Researcher: The target is a lipocalin-like domain-containing protein from Flavobacteriaceae: MKMFKTILLLLCISIMPSCSSDDSNNNQGDNNSFFTKIDGEDFDADFASGFVTTFNTTITISGSDGNGKEVTLIFPITATAGSTYTIQSLDFVASYNADENDVSMANSEGSITITSHDTDDKRVSGTFNFVTEPVMVGSSNGYTFTEGSFDVKYTEL

The starting minibinder is: NKEIRKLFFIAELFFKDVIKDGGAPEEELEDVYDSVVEMAMKKNPTEEEIKEVAEKIEKALEVLENNKVVGPEELADQEEMAKELLRKLKALN

Modeller: All structures and outcomes here come from comparing predictions, not from measurement.

Researcher: What do A24→W and D34→I do to the binder?

Modeller: Computed binding goes down sharply, so neither is kept. Loop residue A24 has no consistent target contact, while D34 in helix 2 hydrogen-bonds to target T53 and lies against F55. The variant cannot be placed reliably on the target. Losing that hydrogen bond may contribute, but so may the bulky tryptophan.

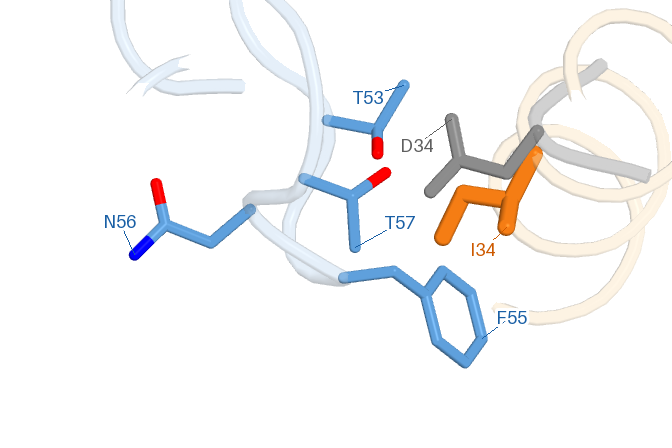
Binder D34→I overlaid on the earlier pose, with the old side chain gray, the new one orange and target T53, F55, N56 and T57 blue. Throughout, dashed lines are the polar contacts of just the one model drawn; the text counts only contacts that most of the models share.

Researcher: And K2→I with D77→A?

Modeller: The pair is predicted to be advantageous and gives the new working design. K2 in helix 1 only grazes target N107. I2 makes no lasting contact, nor does either residue at position 77 in helix 4. The binder repositions and its L75 leaves target M1, but the contacts don't explain the gain.

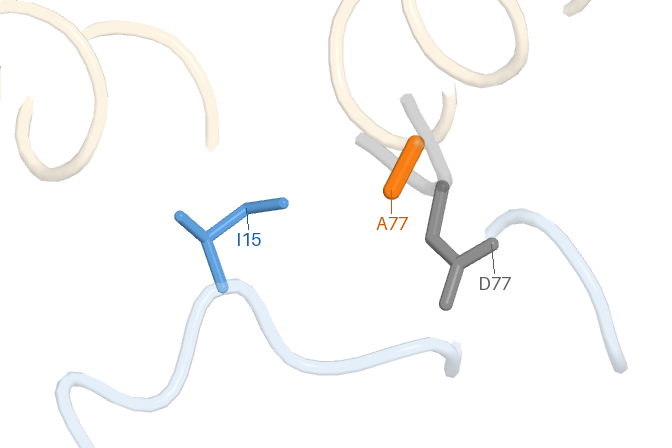
Binder D77→A near target I15, with the old binder overlaid on the new pose.

Researcher: What about E30→V?

Modeller: Computed binding goes down, so E30 stays. This helix 2 glutamate rests against target T53, T54 and F55, hydrogen-bonding to both the backbone and side chain of T54. Valine keeps only the T53 contact. Binder Y33 now meets T53 too, but apparently cannot make up for the lost bonds and packing.

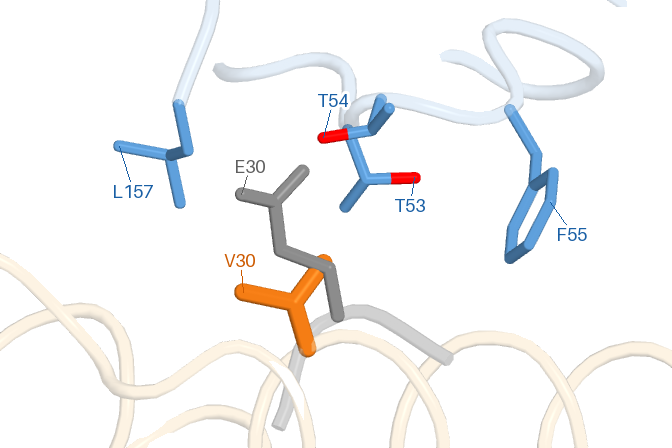
Binder E30→V with target T53, T54, F55 and L157.

Researcher: How does D21→K fare?

Modeller: It is predicted to be very damaging and is dropped. Neither side chain at this helix 1 position consistently touches the target, so the effect is probably indirect. The binder moves, separating its K20 from target F51 and breaking a hydrogen bond from its E30 to target T54, although binder D17 escapes the like charge of target E70.

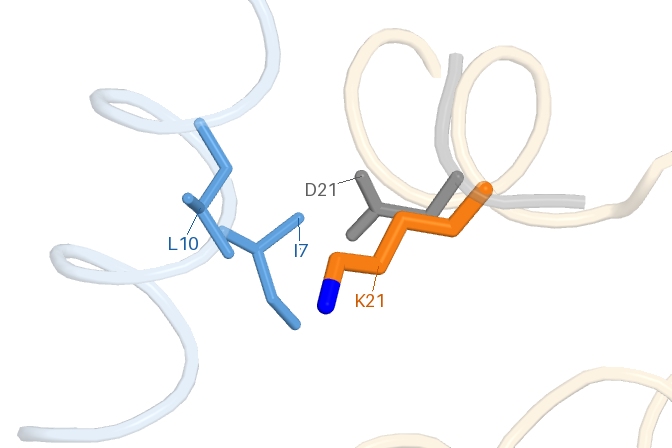
Binder D21→K near target I7 and L10, with the old binder overlaid on the new pose.

Researcher: And F14→L?

Modeller: Computed binding goes far down, leaving no dependable bound arrangement, so F14 remains. It sits in helix 1 without a regular target partner. The ring may support the binder's own fold, though the contacts cannot show that.

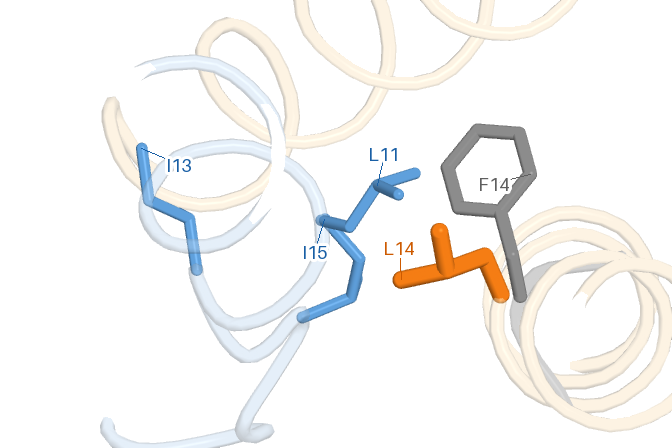
Binder F14→L overlaid on the earlier pose, near target L11, I13 and I15.

Researcher: What happens with I19→D?

Modeller: This variant is predicted to be severely damaging and is discarded. I19 in helix 1 lies against target F51, whereas with aspartate no convincing complex emerges. A charged group probably suits that aromatic surface poorly, since shedding its water is costly.

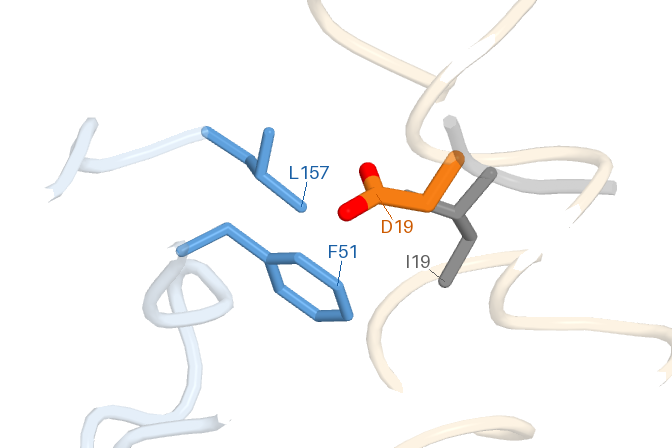
Binder I19→D overlaid on the earlier pose, with target F51 and L157.

Researcher: What about E12→I?

Modeller: Computed binding goes up, and I12 joins the working design. E12 in helix 1 presses against target I74. Isoleucine only brushes I74 and V93, while binder L7 gains contact with target F4. The benefit may come from removing a charge beside a hydrophobic patch, as local packing is no closer.

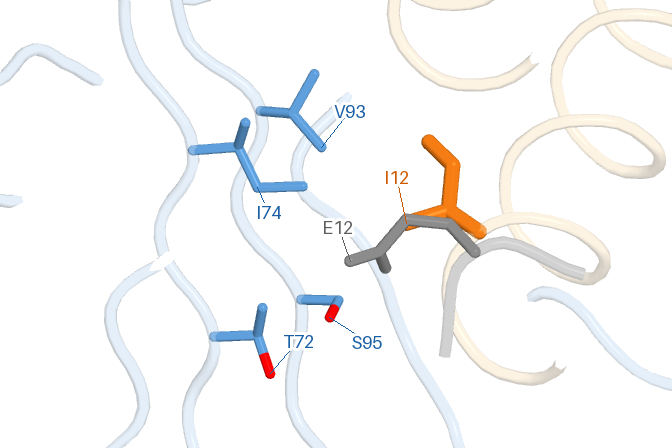
Binder E12→I with target T72, I74, V93 and S95.

Researcher: And K42→R with L85→R?

Modeller: Together they are predicted to be damaging, and both are dropped. Loop position 42 skims target L90 either way. In helix 4, R85 just reaches target C12, where leucine has no regular contact. The binder shifts, parting its E27 from target F55 and its E84 from target F4. Those losses may matter, but neither change can be singled out.

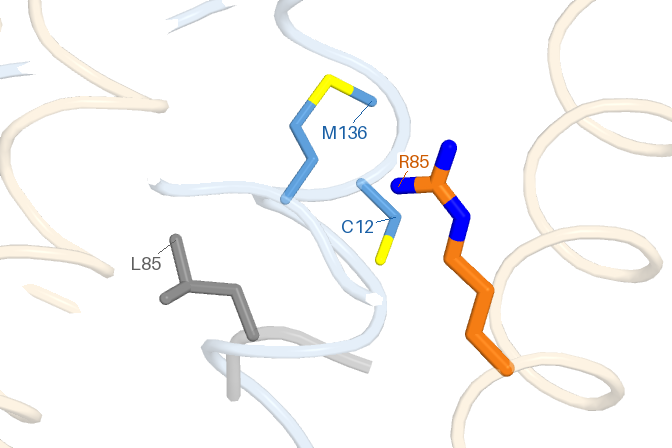
Binder L85→R near target C12 and M136, with the old binder overlaid on the new pose.

Researcher: What does E84→L do?

Modeller: It is predicted to be tolerated, without a gain, so the working design stands. E84 in helix 4 contacts target M3 and F4, whereas leucine merely grazes target K5. The binder moves and its L7 also leaves F4, suggesting that these contacts with the target's N-terminus count for little.

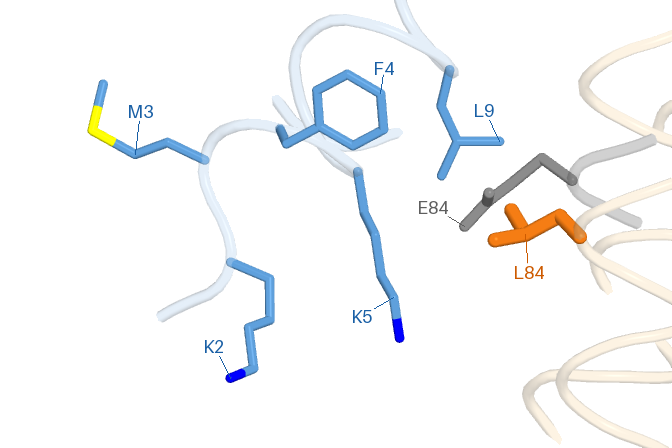
Binder E84→L with target K2, M3, F4, K5 and L9.

Researcher: How about K16→N with D34→N?

Modeller: Computed binding goes down steeply, and neither is retained. K16 in helix 1 lies across target F51, T60 and T72 and forms a salt bridge with E70. The shorter, neutral asparagine keeps only F51. Binder N34 still touches target F55 but loses T53, including the hydrogen bond. As the binder shifts, its L7, E27 and E30 lose packing against target F4, F55 and T54, respectively. Either change could be responsible.

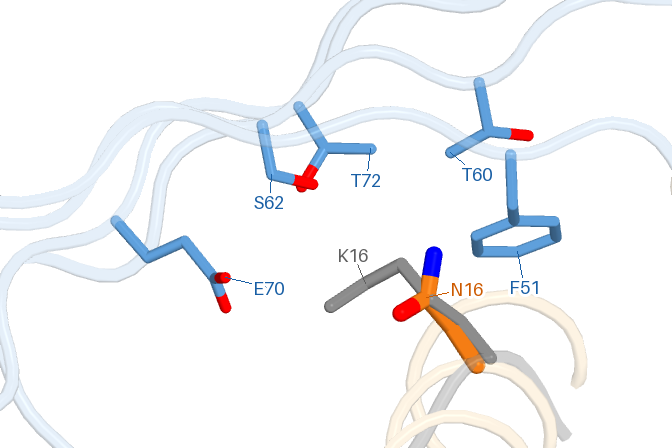
Binder K16→N with target F51, T60, S62, E70 and T72.

Researcher: And R5→Y with I19→Y?

Modeller: This helix 1 pair is predicted to be highly damaging and is set aside. R5 hydrogen-bonds to target N107, while Y5 only brushes target L90 and M105. Position 19 trades target F51 for L157, which binder E30 loses as the pose changes. Binder L7 and E84 also leave target F4. Tyrosine may be too large at 19, but its effect isn't isolated.

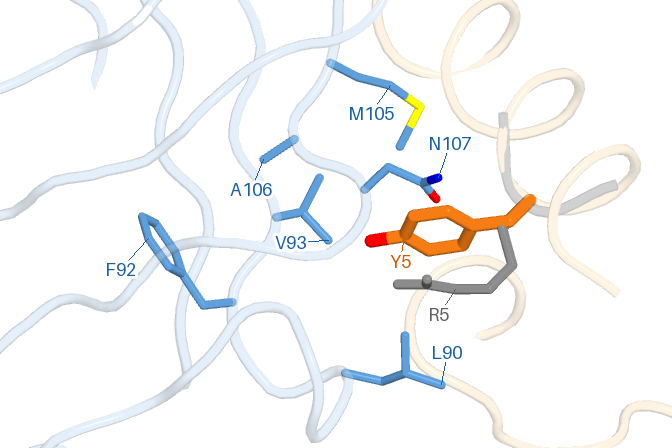
Binder R5→Y near target L90, M105 and N107, with the old binder overlaid on the new pose.

Researcher: What about F9→V with L85→A?

Modeller: Computed binding goes up, and both enter the working design. F9 in helix 1 touches target V93 and M105, and valine keeps only M105. Position 85 has no persistent contact either way. The binder resettles: its L7 and E84 leave target F4, its R5 meets M105, and its K6 meets target E133 and hydrogen-bonds to the backbone of P134. A smaller residue at 9 may let helix 1 approach, though A85 could contribute.

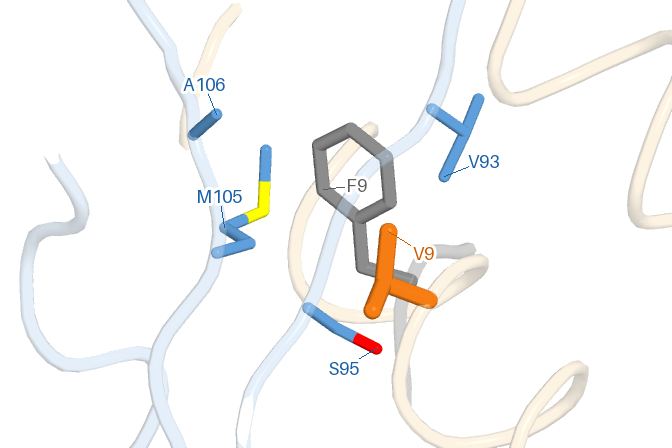
Binder F9→V with target V93, S95, M105 and A106.

Researcher: And T46→S?

Modeller: Computed binding is essentially unchanged, so T46 stays. Neither of these similar side chains engages the target from this loop.

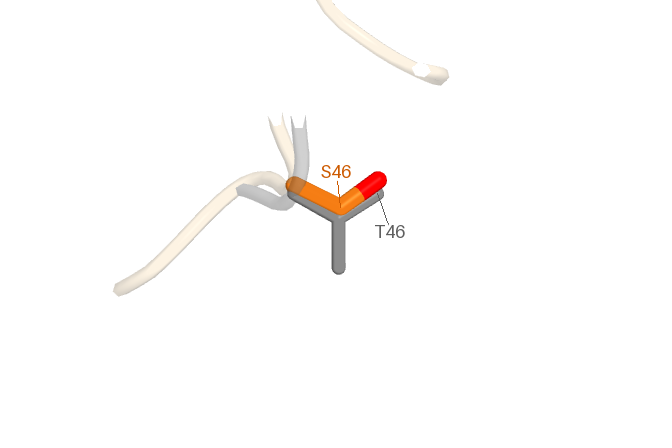
Binder T46→S, with no target residue near enough to draw.

Researcher: What do K20→V and D21→K do together?

Modeller: They are predicted to be tolerated, but aren't carried forward. K20 in helix 1 touches target F51, hydrogen-bonds to S62 and forms a salt bridge with E70. Valine retains only F51, and position 21 loses a faint contact with target L10. D21→K alone is very damaging in the earlier variant, so its effect seems to depend on V20 or on the changes adopted since.

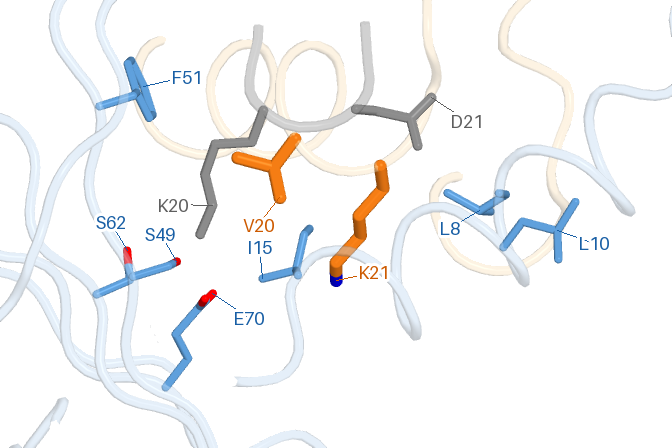
Binder K20→V and D21→K with target L10, F51, S62 and E70.

Researcher: How does K20→E fare?

Modeller: Computed binding holds about level, and the working design keeps K20. Glutamate still rests on target F51, but loses the S62 bond and puts a like charge near E70. Binder D34 gains a hydrogen bond to target T57, which may compensate. Together with the valine variant, this suggests that lysine's polar contacts here are dispensable.

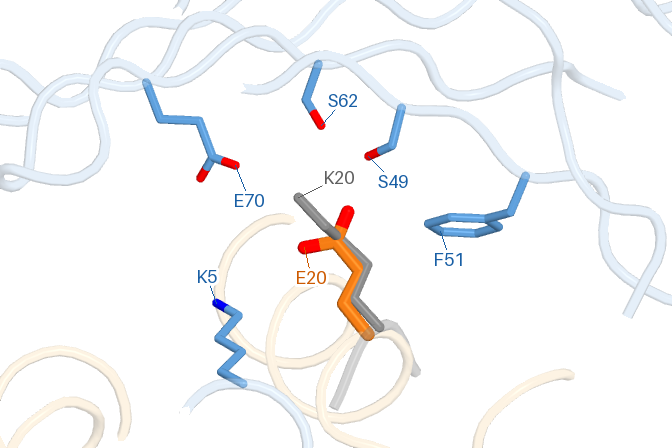
Binder K20→E with target K5, S49, F51, S62 and E70.

Researcher: Which design is best overall?

Modeller: The one carrying K2→I, F9→V, E12→I, D77→A and L85→A. Its computed binding is far above the starting design's, and its interface is confidently predicted. Its sequence is: NIEIRKLFVIAILFFKDVIKDGGAPEEELEDVYDSVVEMAMKKNPTEEEIKEVAEKIEKALEVLENNKVVGPEELAAQEEMAKEALRKLKALN

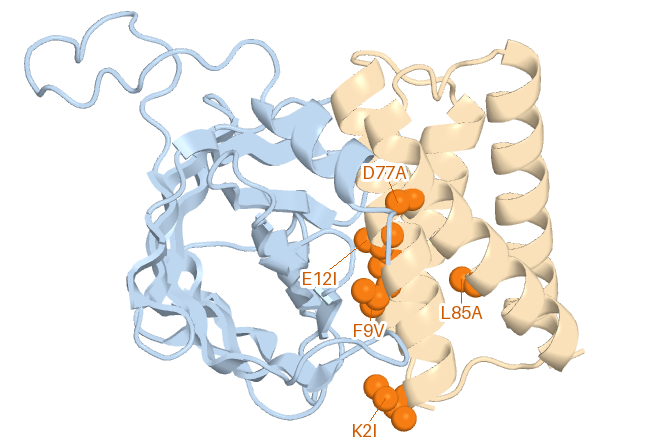
The final complex, with the target pale blue, the binder pale orange and side chains that differ from the start as orange spheres.

Researcher: So what does this target want from a binder?

Modeller: The predictions favor helices 1 and 2 covering its hydrophobic strand residues, with a few specific polar contacts. In helix 1, that means isoleucine at 12 beside target I74 and at 19 against target F51, and probably a long, positive K16 reaching target E70. Binder R5 and K6 supply hydrogen bonds to target N107 and P134, perhaps helped by a small hydrophobic residue at 9. Position 20 is permissive, with every residue tried keeping its F51 contact.

In helix 2, they favor hydrogen-bonding carboxylates at 30 and probably 34, facing target T54 and T53. Binder Y33, V37 and M41 add packing across target F51, I74 and V93, though no variant tests them.

They argue against aspartate at 19, valine at 30, leucine in place of F14 and, depending on context, lysine at 21. Tyrosines at 5 and 19, asparagines at 16 and 34, arginines at 42 and 85, and W24 with I34 are also disfavored, though judged only as pairs.